Target, a eukaryotic BolA-like protein: MFNVVRTMATRVSGGPIELCIREKLTSQLSPVVLEIRNDSWKHASHHGLRPEGNTTESHFKIDIVSEAFQGKSQPARHRMIYAILDDEIKNKGVHALQMKTKTPTEANK

Starting antibody Fv: VH: QVQLVQSGAEVKKPGASVKVSCKASGYTFTKNNLNWMRQAPGQGLEWMGWITPMFDVAKYADKFQGRVTFTLDTSISTAYMELSRLRSDDTAVYYCARLGKTLLGLDYWGQGTLVTVSS VL: DVVMTQSPLSLPVTLGQPASISCRSSQSLLYTYGTSLLHWYLQKPGQSPQLLIYKASNRYSGVPDRFSGSGSGTDFTLKISRVEAEDVGVYYCMQTQQSRYTFGQGTKLEIK

Predicted starting complex, target first:
């Protein structure tokens, strides 16, 4: 008999890489807004794959608002995020990041 | 074992500055924000600001803006808080604490540093 | 800044009885995935504060299960199911939802 409990409790809403990205960005940048979207399904060879069925974690979009970006150019902010996520990119299969980076002041405009 | 060890108690006169150190061990210093708090005698905790050791970026509470500076020496895993133009109501225990990666709370605290400001 | 308001500010409790502490924020503390960035600390007499509860309801490592947190958004509660002598001290809520962090005023728990 297959255990019904196993089928009902198998997933968190984000995968293990997404959770790691969230933890690292949060602890380093103390963001007031952090939204992470797994866009890997858009780059799969199987067109029409829905986001709900995706288990690949290679492409992410990150929308982040943090005071830590104050006085930093957009390229500098992106370098900060790449530095934080170096292991995920080099060793855990994160292939591409799209980033929207703002300070709280910028986000209120 | 994560540990934050602060410098010893200080007695200062009004108008002086004080610099409190916080030496981290048991983790990679650049992986977590550090926060500074203070607590006046018989009073509650007051947040002073944070610093990101990876980027040397600081945020200060408005009350302390212009009087407080956070600095780092990453070669010895140490953070510093300097408060200038001291006055008697700056008498407090000053704490450093680490922002936890998965917890978003302050998971490890230094032992506290009493700073007494008296004429 | 987000104002954090605790009640009561003084809480005398009989040993072995339950205790409850309220914390309210002037702004929502909601974060992603329905979590709230509200944390509870205990400062025992003569000690540094220690983390009890993070993200409203998660017990920190080593915290006894008689401590529980609940609430979301702006209204939060810390409960102690049976107060022990070692629970004496001042309890603080703290928010990290905004870039400037703030503490509640503290609730002093005493055994009567």
């Amino acid at each position: 008999m297959f255990n019904v409990v196993r089928t009902m409790a198998t997933r968190v809403s984000g995968g293990p890489i997404e959770l790691c990205i969230r933890e690292k960005l949060t602890s380093q940048l103390s963001p007031v807004v952090l939204e992470i979207r797994n866009d890997s399904w858009k780059h799969a060879s199987h067109h029409g794959l829905r986001p709900e069925g995706n288990t690949t974690e290679s492409h992410f979009k990150i929308d982040i608002v943090s005071e830590a970006f104050q006085g930093k150019s957009q390229p500098a902010r992106h370098r900060m995020i790449y530095a934080i996520l170096d292991d995920e990119i080099k060793n855990k299969g994160v292939h591409a990041l799209q980033m929207k980076t703002k300070t709280p002041t910028e986000a209120n405009k | 074992q994560v540990q934050l060890v602060q410098s010893g108690a200080e007695v200062k006169k009004p108008g002086a500055s004080v610099k409190v150190s916080c030496k981290a061990s048991g983790y990679t210093f650049t992986k977590n924000n550090l926060n500074w708090m203070r607590q006046a005698p018989g009073q509650g905790l007051e947040w002073m600001g944070w610093i990101t050791p990876m980027f040397d970026v600081a945020k200060y509470a408005d009350k302390f803006q212009g009087r407080v500076t956070f600095t780092l020496d990453t070669s010895i895993s140490t953070a510093y808080m300097e408060l200038s133009r001291l006055r008697s109501d700056d008498t407090a225990v000053y704490y450093c604490a680490r922002l936890g990666k998965t917890l978003l709370g302050l998971d490890y605290w230094g032992q506290g540093t009493l700073v007494t400001v008296s004429s | 800044d987000v104002v954090m308001t605790q009640s009561p500010l003084s809480l005398p409790v009989t040993l072995g009885q339950p205790a409850s502490i309220s914390c309210r924020s002037s702004q929502s503390l909601l974060y992603t995935y329905g979590t709230s960035l509200l944390h509870w600390y205990l400062q025992k007499p003569g000690q540094s504060p220690q983390l009890l509860i993070y993200k409203a309801s998660n017990r920190y490592s080593g915290v006894p299960d008689r401590f529980s947190g609940s609430g979301s958004g702006t209204d939060f509660t810390l409960k102690i199911s049976r107060v022990e002598a070692e629970d004496v001290g001042v309890y603080y809520c703290m928010q990290t939802q905004q870039s400037r962090y703030t503490f509640g005023q503290g609730t002093k728990l005493e055994i009567k």

The site is mostly helical. One stretch of the target runs from Arg22 to Leu29 and enters a loop at Ser30, with Glu67, Ala68 and the hydrophobic side chains of Met80 and Ile84 nearby. At the start, heavy CDR1 hydrogen-bonds to target Gln28 and Ser30, heavy CDR2 covers the hydrophobic surface, and light CDR1 reaches target Arg22 and Thr26.

Antibody residues are labelled heavy or light and numbered sequentially along each chain. All structures and binding effects here are computed, not measured. Each round applies swaps to the best design so far, called the parent sequence.

Round 1 pairs heavy F55W with light Y101V and scores below the parent sequence. Heavy Phe55 rests against target Leu29, Met80 and Ile84, while light Tyr101 only grazes target Ser30. The variant has no reliable pose, so crowding by the larger tryptophan is only a possible explanation.

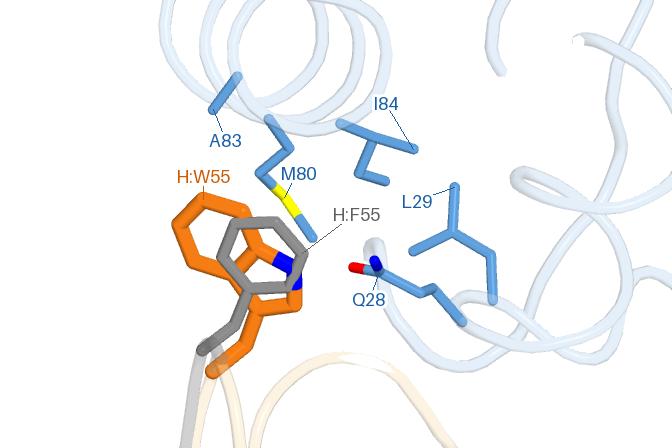
Heavy F55W, with the old side chain in gray, the new one in orange, and target residues including Leu29, Met80 and Ile84 in blue. Only one of the repeated predictions is pictured each time, with dashes for its possible hydrogen bonds; some don't hold up in repeat predictions, and the text doesn't count them.

In round 2, heavy N33T and F55M are predicted to impair binding severely. They replace an amide that hydrogen-bonds to target Ser30 and the ring on the hydrophobic patch. No dependable complex emerges, and the two effects cannot be separated.

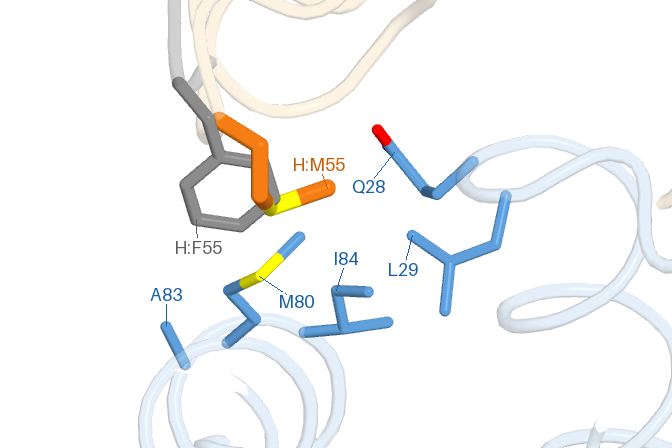
Heavy F55M beside target Leu29, Met80 and Ile84.

Round 3, heavy M54H with F55K, underperforms in silico. Heavy Met54 lies against target Gln28 and Ile84, next to heavy Phe55. The new contacts are uncertain, but polar or charged side chains probably suit this greasy surface poorly.

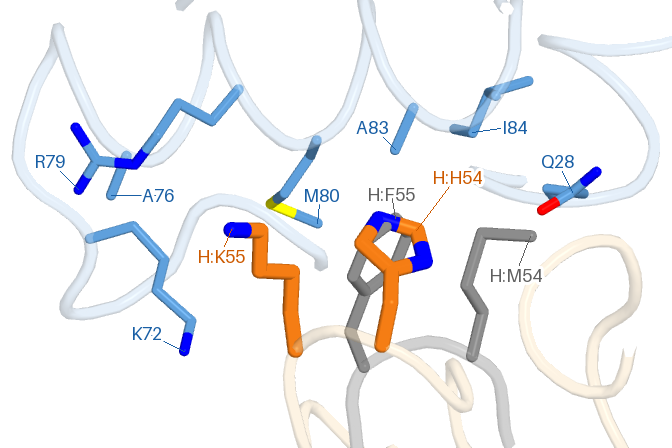
Heavy M54H and F55K near target Gln28, Met80 and Ile84.

With heavy N33F and W50P in round 4, predicted binding is greatly reduced. Phenylalanine cannot make the hydrogen bond of heavy Asn33, and proline removes the indole lying against target Ser30 and Glu67. Proline may also distort the backbone, though the variant cannot be placed with confidence.

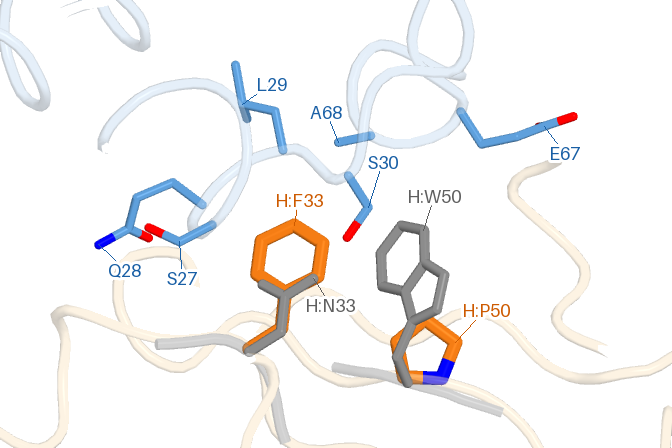
Heavy N33F and W50P laid onto the parent's pose, with target Gln28, Ser30 and Glu67.

Round 5 combines heavy N33Y with light S99K and scores far below the parent sequence. A bulky ring again replaces the amide bonded to target Ser30. Light Ser99 touches target Glu67, so lysine might offer a favorable charge, but there is no trustworthy pose to show such a pairing.

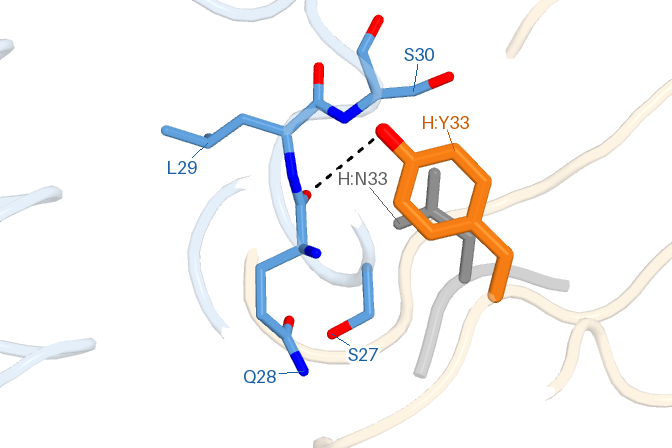
Heavy N33Y beside target Ser27 through Ser30.

In round 6, heavy T52N and light Y33P are predicted to improve binding. Where heavy Thr52 only brushes target Gln28, asparagine hydrogen-bonds to its backbone. Light Pro33 gives up the tyrosine's contact with target Ser13, the pose shifts, and light Tyr31 settles against target Thr26. The new hydrogen bond is a plausible contributor, although neither swap is tested alone. Both enter the parent sequence.

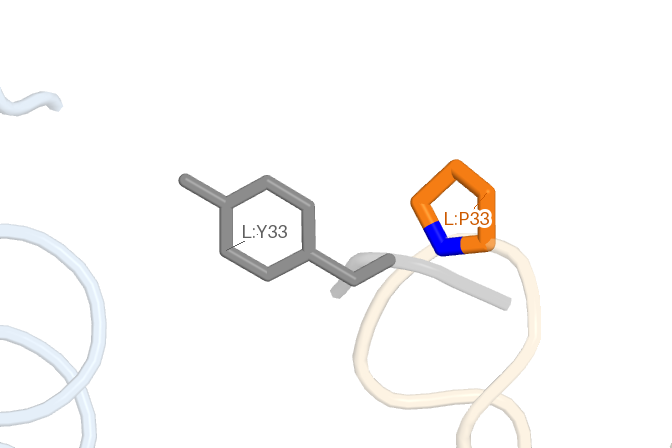
Light Y33P, with the old binder laid onto the new pose and no target residue close enough to draw.

Round 7 brings heavy N52H and M54Q, and the variant is predicted to bind much more weakly. The swaps replace the amide bonded to the target Gln28 backbone and the methionine now resting on target Ala83. Altered hydrogen-bond geometry and added polarity could both matter, but the pose is unresolved.

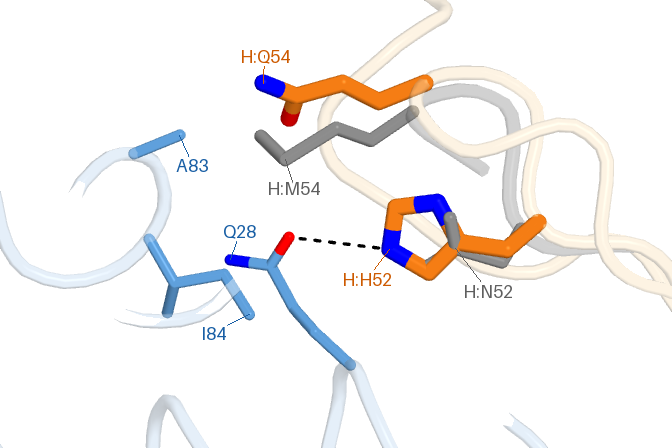
Heavy N52H and M54Q with target Gln28, Ala83 and Ile84.

Heavy N33D and M54F, in round 8, underperform badly in silico. In the parent sequence, heavy Asn33 now hydrogen-bonds to the backbone of target Ser27. Aspartate has a similar shape but cannot donate to a backbone carbonyl, and phenylalanine may fit poorly against target Ala83. No reliable structure supports either explanation.

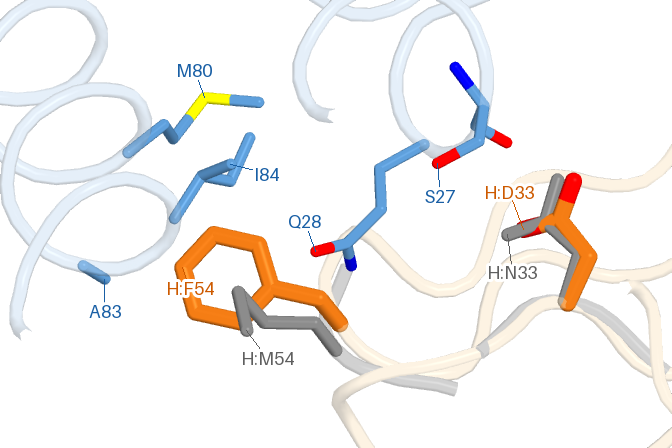
Heavy N33D and M54F laid onto the parent's pose, with target Ser27, Gln28, Ala83 and Ile84.

Round 9 tests heavy F55Y with L103G, and predicted binding is sharply reduced. Tyrosine brings a hydroxyl to the hydrophobic patch, while glycine deletes a side chain covering target Glu23, Thr26 and Ser27. Either could be costly, and the variant's placement is uncertain.

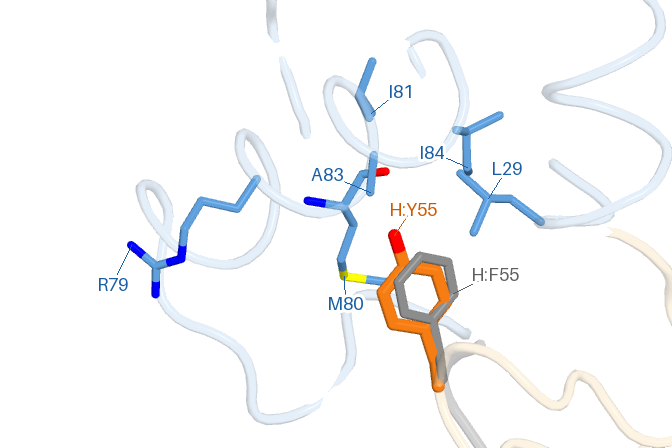
Heavy F55Y laid onto the parent's pose, with target Leu29, Met80 and Ile84.

Round 10 pairs heavy V57L with L106F and scores above the parent sequence. The longer heavy Leu57 keeps the contact with target Ala68 and also reaches Lys72. Heavy position 106 has no lasting target contact before or after, so any effect there is probably indirect. Heavy Asn52 gains a hydrogen bond to target Gln28 as the heavy Thr30 backbone loses its own. Both swaps are carried forward.

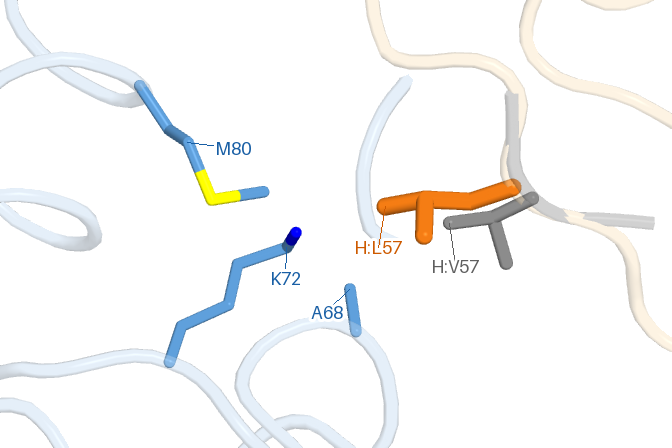
Heavy V57L with target Ala68, Lys72 and Met80.

With heavy K101V and G105A in round 11, the design is predicted to bind much more tightly. Heavy Lys101 only skims the helix, whereas valine sits against target Lys24, plausibly replacing like-charge repulsion with nonpolar contact. Heavy Ala105 makes no consistent target contact but might stiffen the loop. The pose shifts: heavy Leu103 leaves the helix, heavy Leu104 takes over target Thr26 and Ser27, and heavy Thr30 regains its backbone bond. The pair joins the parent sequence.

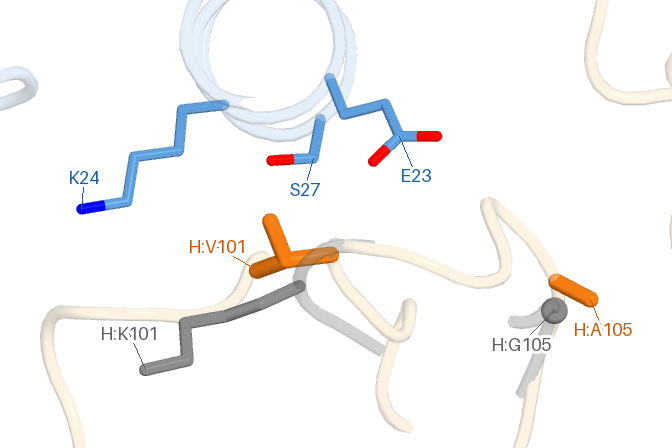
Heavy K101V and G105A with target Glu23, Lys24 and Ser27.

Round 12, heavy N52Q with light Y31T, scores far below the parent sequence. Heavy Gln52 keeps the hydrogen bonds to target Gln28, but light Thr31 loses the tyrosine's packing and hydrogen bonds at target Arg22 and Thr26. That loss looks the likelier cause, and new contacts with target Arg22 and Glu23 from other residues do not compensate.

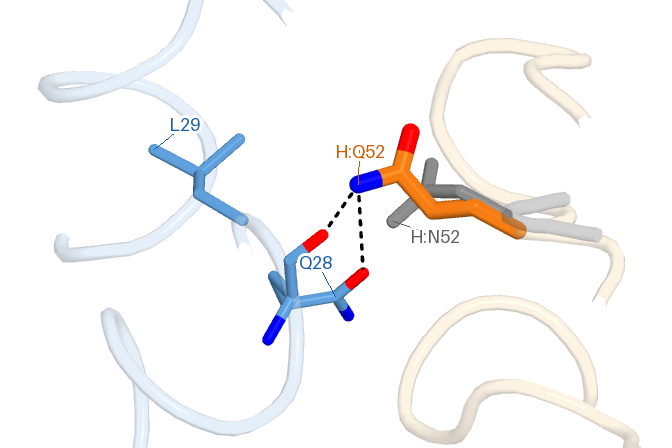
Heavy N52Q beside target Gln28 and Leu29.

After light R100P and Y101H in round 13, predicted binding is essentially unchanged. Light Arg100 does not engage the target, and histidine gives up only the tyrosine's faint touch on target Ser30. These positions appear peripheral, and the parent sequence stays as it is.

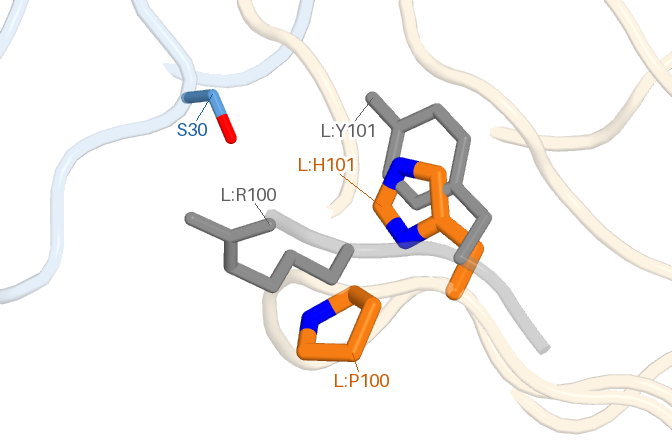
Light R100P and Y101H with target Ser30.

In round 14, heavy K31H and L104S are predicted to impair binding. Histidine grazes target Gln28 just as lysine does, but serine loses the leucine's hold on target Thr26 and Ser27. The small polar side chain probably leaves this face of the helix uncovered.

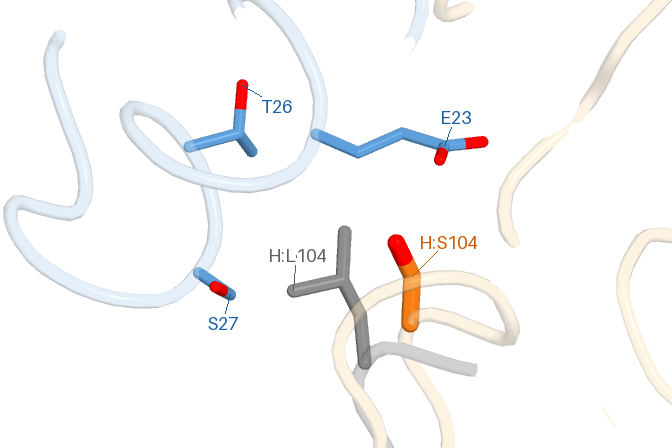
Heavy L104S with target Glu23, Thr26 and Ser27.

Round 15 introduces heavy N32K and W50S and scores about level with the parent sequence. The indole's contact with target Ser30 disappears, as do heavy Asn32's slight touch on target Gln28 and hydrogen bonds to that residue from heavy Thr30 and Asn52. The contacts do not explain why this costs so little. Neither swap is kept.

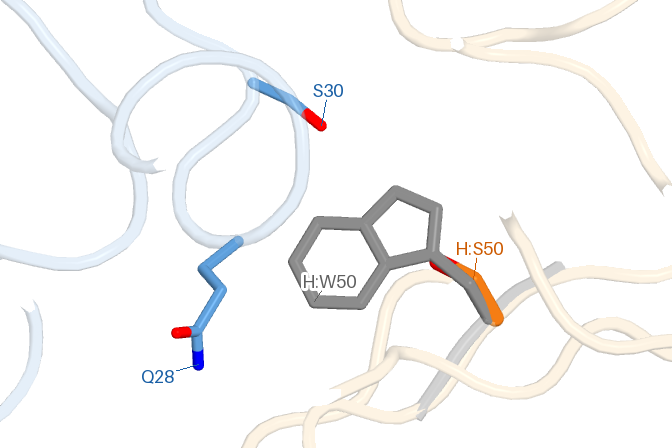
Heavy W50S with target Gln28 and Ser30.

Heavy F55L and L104V, in round 16, underperform in silico. Heavy Leu55 still meets target Met80 and Ile84 but misses Leu29 and Ala83, and heavy Val104 hardly reaches target Thr26. Light Tyr31 and heavy Thr30 also lose hydrogen bonds. Both swaps preserve hydrophobic character, which suggests that size and shape matter too.

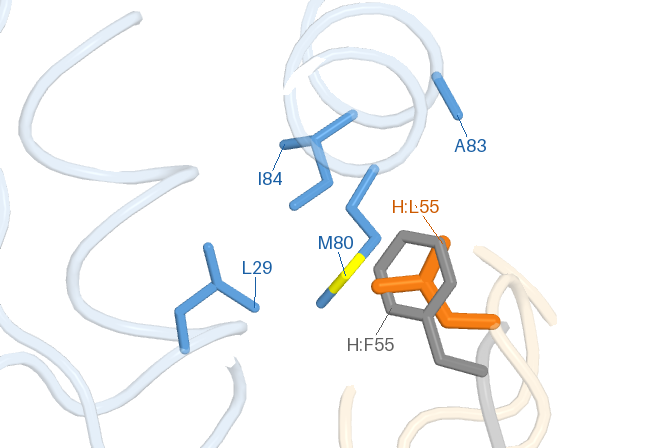
Heavy F55L with target Leu29, Met80, Ala83 and Ile84.

Round 17 combines heavy N52Y and T102P, and predicted binding is greatly reduced. Tyrosine trades the hydrogen bonds to target Gln28 for bonds to Ser30 and lies across Gln28 and Leu29, while heavy Phe55 loses target Ala83. Heavy position 102 remains marginal at target Glu23. The ring may disturb the local fit, or proline may strain heavy CDR3.

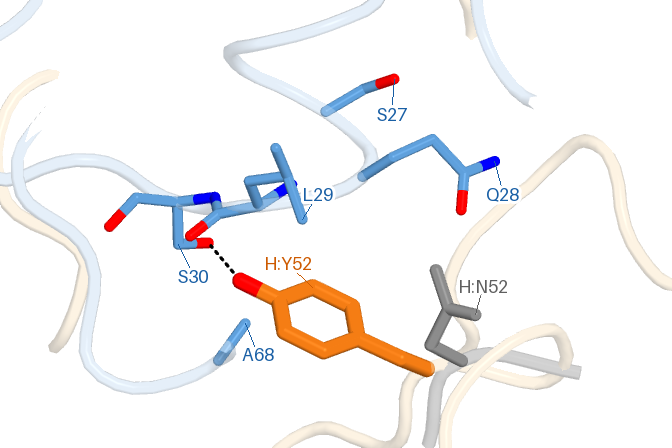
Heavy N52Y with target Gln28, Leu29 and Ser30.

With heavy L57V and light Q97L in round 18, predicted binding is about the same. Valine retains target Ala68 but loses Lys72, and light position 97 makes no lasting target contact either way. Reaching target Lys72 may therefore not account for the gain in round 10. The parent sequence is retained.

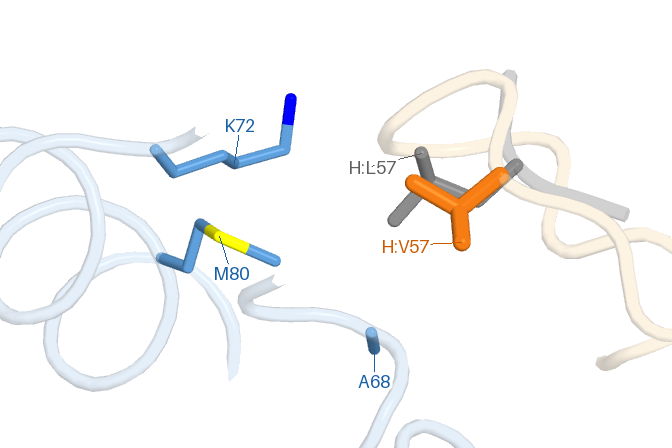
Heavy L57V with target Ala68, Lys72 and Met80.

The best design is the one from round 11, carrying heavy T52N, V57L, K101V, G105A and L106F together with light Y33P. It scores far above the start, and its interface is predicted with confidence.

Its sequence: VH: QVQLVQSGAEVKKPGASVKVSCKASGYTFTKNNLNWMRQAPGQGLEWMGWINPMFDLAKYADKFQGRVTFTLDTSISTAYMELSRLRSDDTAVYYCARLGVTLLAFDYWGQGTLVTVSS VL: DVVMTQSPLSLPVTLGQPASISCRSSQSLLYTPGTSLLHWYLQKPGQSPQLLIYKASNRYSGVPDRFSGSGSGTDFTLKISRVEAEDVGVYYCMQTQQSRYTFGQGTKLEIK

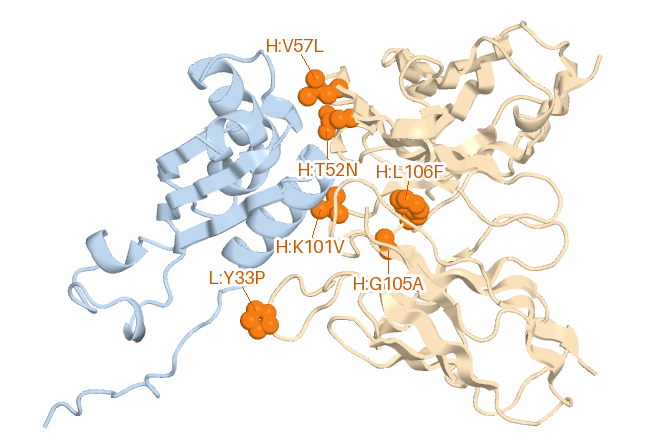
The whole final complex, with the target in pale blue, the binder in pale orange and side chains that differ from the start as orange spheres.

Because the swaps come in pairs, preferences at single positions are inferences. The predictions favor nonpolar cover for target Leu29, Met80, Ala83 and Ile84, supplied by heavy Phe55 with Met54 beside it. They favor compact amides at heavy 33 and 52, which hydrogen-bond to the target backbone at Ser27 and Gln28. Along the same helix, they favor a small hydrophobic residue at heavy 101 against target Lys24, leucine at heavy 104 over target Thr26 and Ser27, and tyrosine at light 31 to pack and hydrogen-bond at target Arg22 and Thr26. Modelled salt bridges also link heavy Lys59 to target Glu67 and light Lys55 to target Glu23, though no round tests them.

The predictions disfavor larger, smaller or more polar replacements for heavy Phe55, rings at heavy 33 or 52, threonine or aspartate at heavy 33, and shorter side chains at heavy 104 or light 31. A positive charge facing target Lys24 also appears unhelpful. They leave more freedom at heavy 32 and light 97, 100 and 101, and they tolerate serine at heavy 50 and either valine or leucine at heavy 57.